# Tuning a nanobody against a winged helix-turn-helix protein

The target was a winged helix-turn-helix domain-containing protein from Betaproteobacteria, possibly represented here by just one domain.

Target sequence: MPSQRTARVGAQAVDLTVTEFNLLEYLLRNADRAVSKDDLSLQVLGRPRMPYDRSLDVHVGNLRQKLSAAGAPESMIATVWGFGYRLDAQQAE

Starting nanobody (VHH): DVQLQASGGGSVQAGGSLRLSCVASQNILLIKTVGWYRQVPGSQRERVALINNALTLLAGSVEGRFTISRDNAKNSIYLQMNNLKPEDSAVYYCRAWKSGGYWGQGTQVTVSS

The predicted pose of the binder on its target:
Amino acid sequence: MPSQRTARVGAQAVDLTVTEFNLLEYLLRNADRAVSKDDLSLQVLGRPRMPYDRSLDVHVGNLRQKLSAAGAPESMIATVWGFGYRLDAQQAE
Amino acid sequence: DVQLQASGGGSVQAGGSLRLSCVASQNILLIKTVGWYRQVPGSQRERVALINNALTLLAGSVEGRFTISRDNAKNSIYLQMNNLKPEDSAVYYCRAWKSGGYWGQGTQVTVSS
């Protein structure tokens, strides 16, 4: 396989698909700002968002689950109802 | 406003190591996502690493060789660069995302064969 992008939570490697990685990177560059589902579909999935298209929501769900399994807070990726998603930056102690 | 000061660049031979530091002028807990970028003259700036709390992303070209970390007590972000190669030669910039983009000054890294 080509050289892959890597993600980690602490020392724990997280095995993301390309789409999950790109989704996470986009949210990270926009941390604390809500990103619309339309923007995410276009910029991450490479297509305009169609009505009732749930594929983005499935990718977000899978990403949340993988990050949580690696020790990230479940609230790290917030749903902004009626709009899209936001990565909520965690405060370190 | 947040000011970022990058340091630690220099000249090393291939296979060597350098540690870049980026110190924030204010409490780093107010800095959400931080990262390192690099640029050679005539090329587009490329993302090297991002960190948000314990979450890190690395460019594939530096995986296994570079490590990004942050030390909130010292208001600092680090890039440990091991097994350096000539293609790693560039000006390295730290960047922070809070309520906008903030750039540090560049620090030159030169790797000779």

Residues are numbered sequentially along each chain, without an antibody numbering scheme. The site combined a target strand (Thr6 to Val9) with a helix bearing Phe21, Leu24, Glu25, Leu28 and Arg29, plus nearby loops. The nanobody's CDR2 ran along the strand, while its framework residues Arg47 and Glu63 formed salt bridges with target Glu25 and Arg8, respectively.

All structures and outcomes here were computed, and none was checked by experiment. Each mutant was made from, and compared with, the best nanobody so far, called the working design.

## Thr33Ile + Leu50Val + Leu58Ser + Trp97Ile

Thr33 in CDR1 hydrogen-bonded to the backbone of target Leu28, and Trp97 in CDR3 lay against target Arg29. In CDR2, Leu50 grazed target Glu25 and Leu28, and Leu58 shared a backbone hydrogen bond with target Thr6. Replacing all four was predicted to be very harmful, and the model could not place the mutant reliably. Losing the threonine hydroxyl may have mattered, but no single substitution could be blamed.

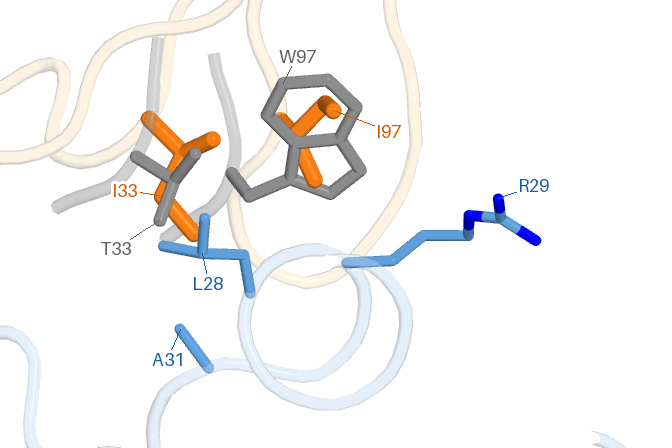
Thr33Ile and Trp97Ile near target Leu28, Arg29 and Ala31, with old side chains gray, new ones orange and target residues blue. Each close-up shows one of several predicted models, with close polar atoms joined by dashes; only those that persist from model to model count as bonds in the text.

## Leu50Gln + Asn53Tyr

Like Leu50, Asn53 in CDR2 made only glancing contact, in its case with target Gln90, Gln91 and Ala92. This mutant was a far poorer predicted binder, with no dependable pose. Either the polar glutamine or the bulky tyrosine could have been responsible.

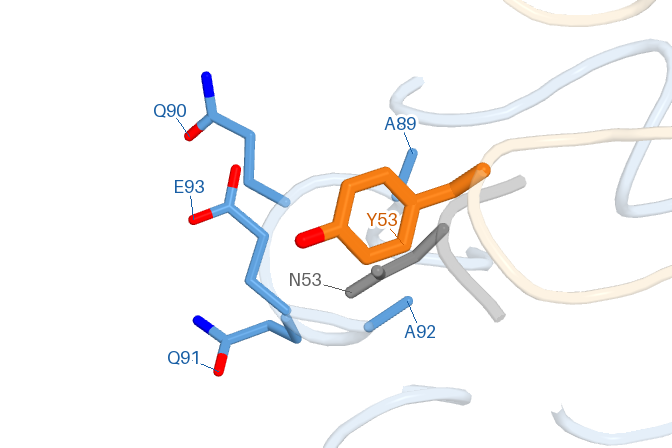
Asn53Tyr beside the target loop from Ala89 to Glu93.

## Leu58Tyr

Leu58 held target Thr6 through its main chain. Tyrosine was predicted to be harmless but no improvement, so it was not kept. The backbone bond survived, as expected of a contact that does not use the side chain, although nanobody Glu63 lost its hydrogen bond to target Thr6.

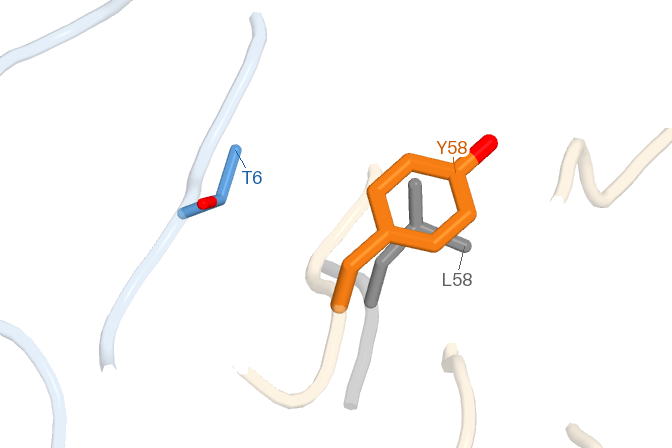
Leu58Tyr next to target Thr6.

## Leu50Ile

Leu50 only brushed target Glu25 and Leu28. Its isomer was predicted to destabilize the complex. Ile50 rested on target Glu25 and nanobody Asn53 gained a hydrogen bond to the backbone of target Ala89, but nanobody Arg95 came close to target Arg29. Repulsion between those positive charges may have outweighed the gains.

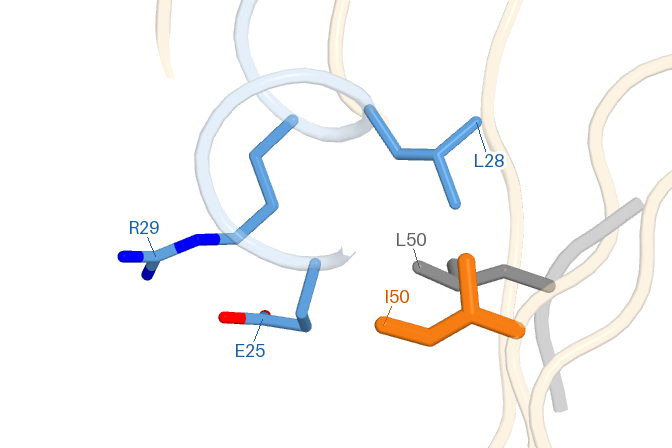
Leu50Ile facing target Glu25, Leu28 and Arg29.

## Leu57Ile

Leu57 in CDR2 nestled among target Ala7, Phe21, Glu25 and Leu28. Isoleucine gave a better predicted binder, which became the working design. It touched the same residues, and nanobody Leu50 now settled against target Leu28. Branching nearer the backbone suits strand conformations and may have improved the fit in this largely nonpolar patch.

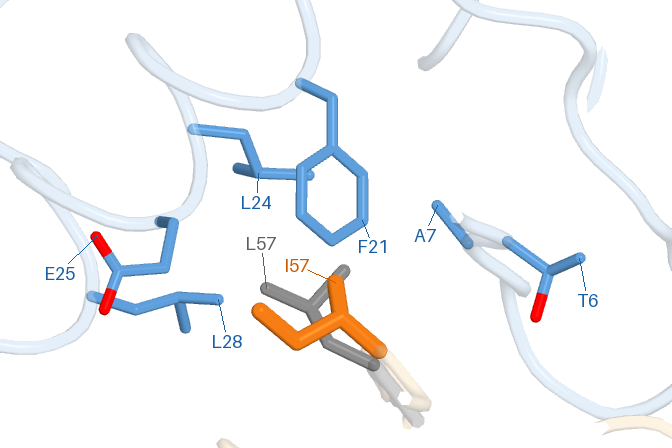
Leu57Ile among target Ala7, Phe21, Leu24, Glu25 and Leu28.

## Leu55His

Leu55 in CDR2 had begun against target Leu24 and Leu28. Histidine was predicted to be severely harmful, leaving no trustworthy pose. A polar ring was probably a poor match for these hydrocarbon neighbors.

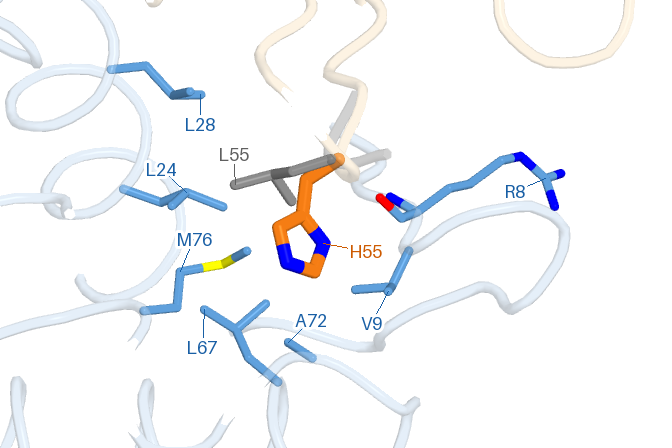
Leu55His, laid onto the earlier design's pose, near target Val9, Leu24, Leu28, Leu67 and Met76.

## Ile57Ala + Leu58Gly

Ile57 filled the patch around target Phe21 and Leu28, and Leu58 lay beside target Thr6. Shrinking both was predicted to destabilize the complex greatly, and the pose became uncertain. Alanine may have left a cavity, and glycine may have loosened the backbone pairing.

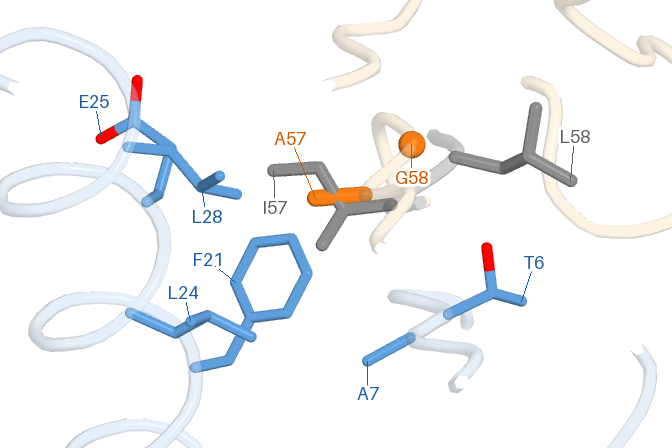
Ile57Ala and Leu58Gly near target Thr6, Ala7, Phe21 and Leu28.

## Asn27Val + Leu50Val + Asn53Asp + Ile57Leu

Asn27 in CDR1 had no consistent target partner. Leu50 leaned on target Leu28, Asn53 skimmed target Ala89 and Gln90, and Ile57 occupied its patch by target Phe21. The result was a much poorer predicted binder that could not be positioned confidently. Leucine at 57 had supported a complex before, so that reversal alone seemed an unlikely explanation.

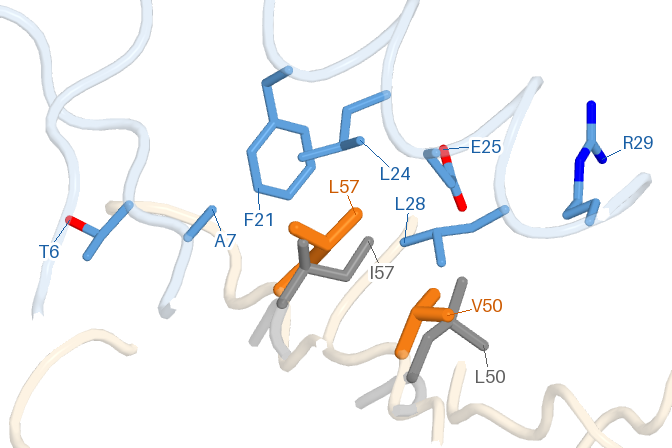
Ile57Leu and Leu50Val near target Phe21, Glu25, Leu28 and Arg29.

## Leu50Arg

Leu50 sat against target Leu28, near target Glu25. Arginine was predicted to be strongly harmful, and no credible pose emerged. Despite the acidic neighbor, a long, charged side chain probably fitted badly beside target Leu28 and Arg29.

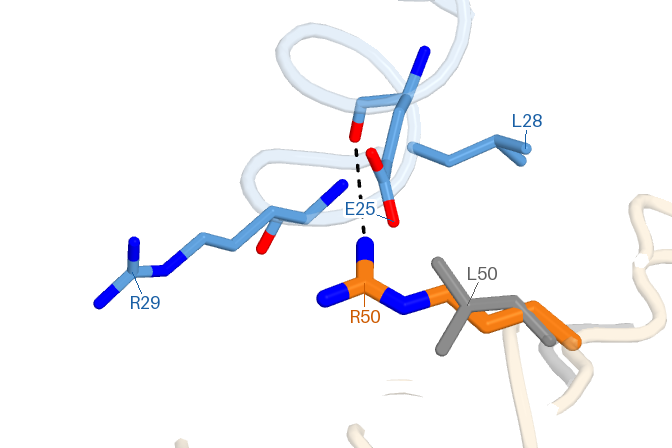
Leu50Arg beside target Glu25, Leu28 and Arg29.

## Thr56Ser + Ser99Gly

Thr56 in CDR2 and Ser99 in CDR3 hydrogen-bonded through their backbones to target Arg8 and Asp32, respectively. Together the substitutions were predicted to stabilize the complex, and both entered the working design. The smaller residues kept the same bonds, so the contacts did not explain the gain.

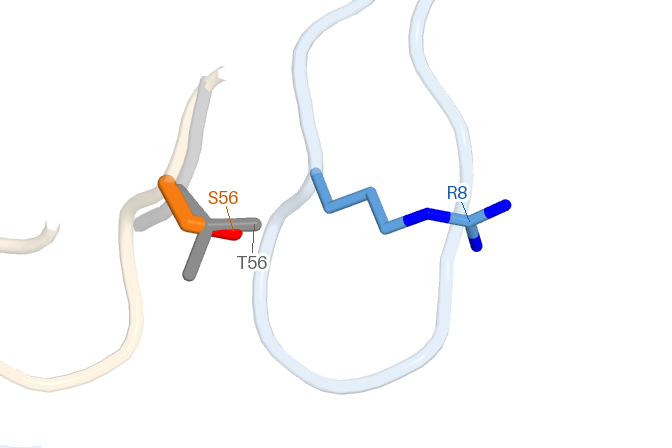
Thr56Ser next to target Arg8.

## Leu50Lys + Asn52Leu

These CDR2 residues both contacted target Leu28. The mutant was predicted to bind far more poorly and lacked a reliable pose. Lysine may have brought the same problem as arginine at position 50, although Asn52Leu could also have contributed.

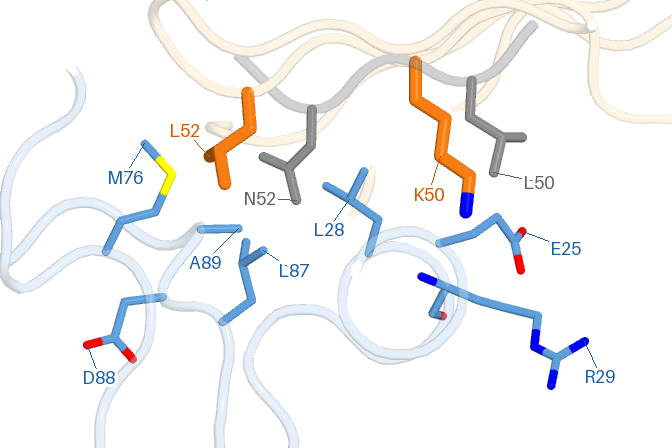
Asn52Leu and Leu50Lys near target Glu25, Leu28, Arg29 and Leu87.

## Trp97Phe

Trp97 lay against target Arg29. Phenylalanine was predicted to be helpful and was carried forward. It preserved that contact, so the smaller ring may have fitted more easily while still offering the arginine an aromatic face.

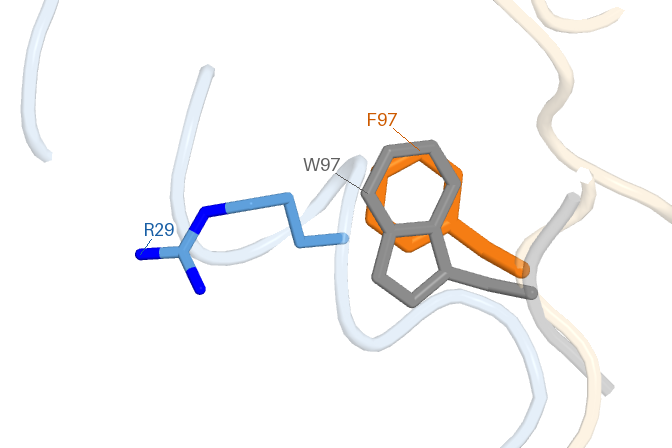
Trp97Phe against target Arg29.

## Lys32Pro + Asn52Ser + Ala54Ile + Leu58Tyr

Lys32 in CDR1 touched target Ala31, and Asn52 touched target Leu28. Ala54 paired its backbone with target Gly10, while Leu58 by now barely reached target Thr6 and Arg8. This combination was a better predicted binder and became the working design.

Pro32 contacted target Ala31 and Asp32, whereas Ser52 made only light contacts. Ile54 kept the backbone bond and added packing on target Val9. Tyr58 bonded to the backbone of target Thr6 and lay against target Arg8.

Elsewhere, nanobody Asn53 reached target Met76, Ile57 reached target Leu24, and Leu50 released target Leu28. Nanobody Leu55 traded target Leu24 and Leu87 for Leu67. Fuller coverage of the strand may have helped, but the credit could not be divided.

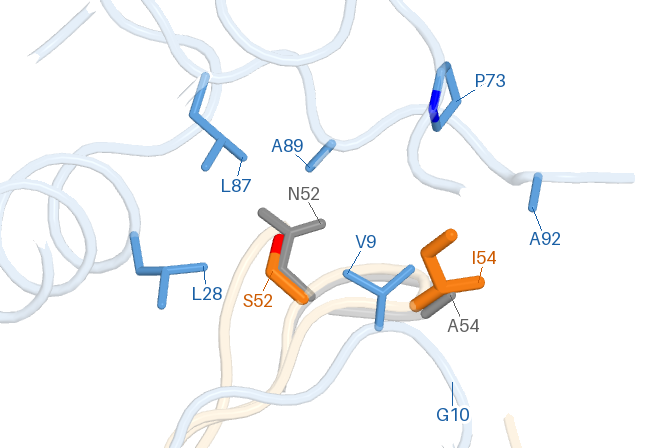
Ala54Ile and Asn52Ser near target Val9, Gly10, Leu28, Leu87 and Ala89.

## Asn53Gly

Asn53 rested on target Met76 and Ala92. Removing its side chain was predicted to be neutral, and the working design stood. Gly53 had no lasting contact, and nanobody Leu55 shifted from target Leu67 to Leu24. The asparagine's packing apparently contributed little.

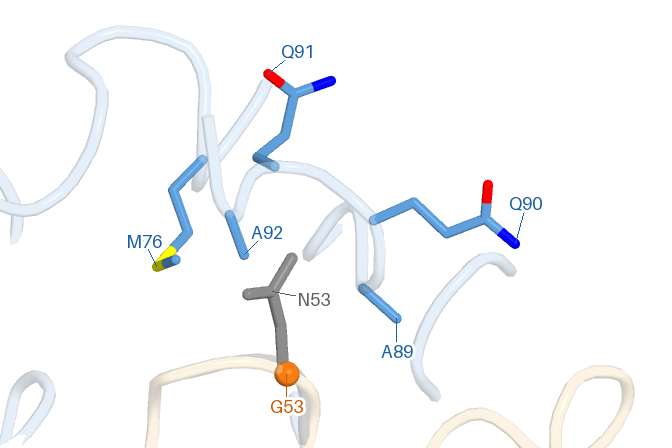
Asn53Gly near target Met76 and Ala89 to Ala92.

## Pro32Val + Leu55Gln

Pro32 met target Ala31 and Asp32, and Leu55 met target Leu67 and Met76. The pair was predicted to destabilize the complex sharply. Val32 touched target Ala31 and Ala89, Gln55 retained only target Met76, and nanobody Gly99 gained a backbone bond to target Asp32. As with histidine, polarity at 55 was a plausible cause, though Pro32Val was not tested alone.

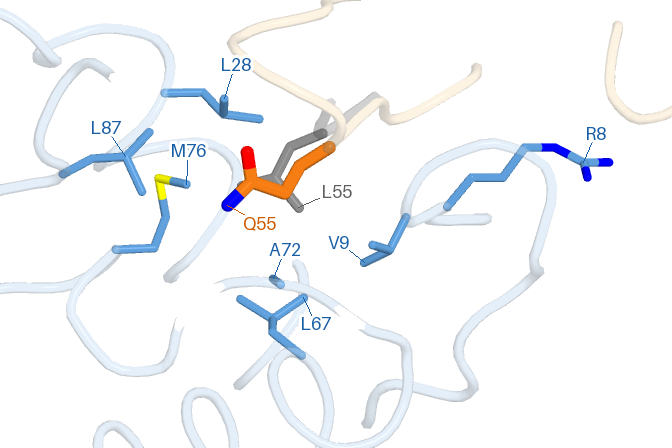
Leu55Gln near target Val9, Leu28, Leu67 and Met76.

## Asn53Gly + Leu55Val

Asn53 and Leu55 shared target Met76 and also touched target Ala92 and Leu67, respectively. This mutant was predicted to be harmless, without displacing the working design. Gly53 barely reached target Ala92, while Val55 contacted target Leu24 and Met76. Nonpolar character seemed to matter more at 55 than exact size.

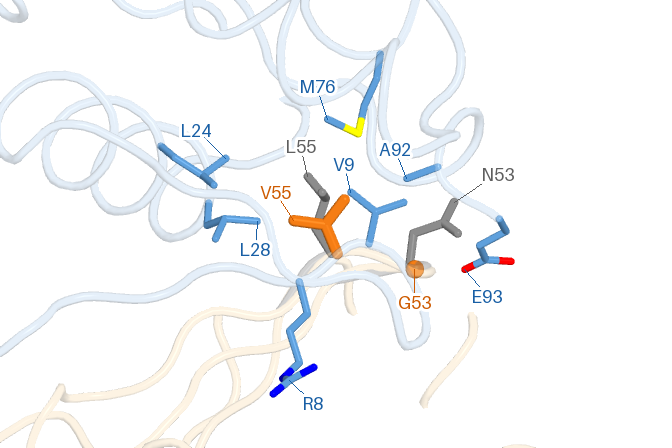
Leu55Val and Asn53Gly near target Leu24, Met76 and Ala92.

## Thr33Asp

Thr33 pressed against target Leu28 and hydrogen-bonded to its backbone. Aspartate made a far poorer predicted binder, with no convincing pose. A carboxylate cannot normally donate a hydrogen bond to a backbone carbonyl and is costly to bury, which may explain the loss.

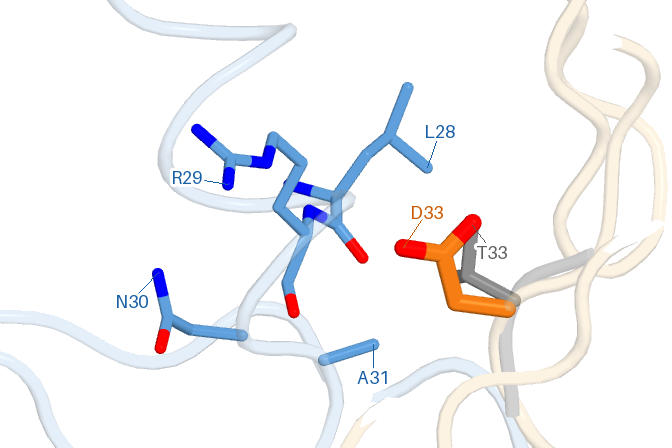
Thr33Asp beside target Leu28 to Ala31.

## What this target wants from a binder

The best design carried Lys32Pro + Asn52Ser + Ala54Ile + Thr56Ser + Leu57Ile + Leu58Tyr + Trp97Phe + Ser99Gly. It was a far better predicted binder than the start, with a confidently modelled interface.

Final nanobody: DVQLQASGGGSVQAGGSLRLSCVASQNILLIPTVGWYRQVPGSQRERVALISNILSIYAGSVEGRFTISRDNAKNSIYLQMNNLKPEDSAVYYCRAFKGGGYWGQGTQVTVSS

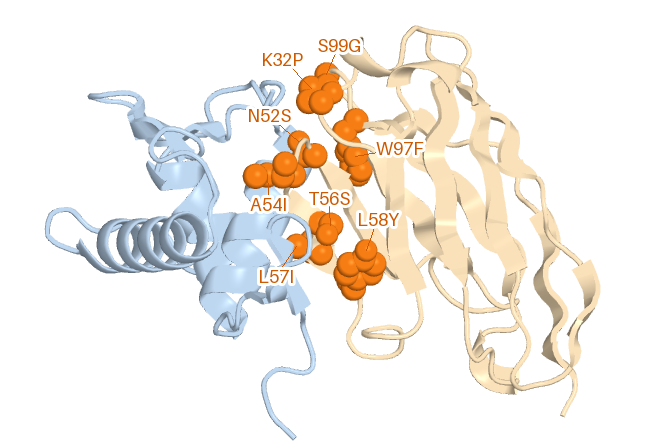
The final complex, with the target pale blue, the nanobody pale orange and side chains that differ from the start as orange spheres.

The predictions favored a CDR2 that paired with the target strand, with nanobody positions 54, 56 and 58 bonding to the backbones of target Gly10, Arg8 and Thr6. Nonpolar side chains accompanied that pairing: isoleucine at 54 against target Val9, leucine or valine at 55 by target Met76, and isoleucine at 57 between strand and helix.

Around this core, they favored nanobody Thr33 at target Leu28, phenylalanine at 97 against target Arg29, and leucine at 50, despite its light contact. The salt bridges from nanobody Arg47 and Glu63 were present at both start and finish but were never tested. Position 53 tolerated glycine.

The predictions argued against aspartate at 33, arginine or even isoleucine at 50, polar residues at 55, and shrinking 57 and 58 together.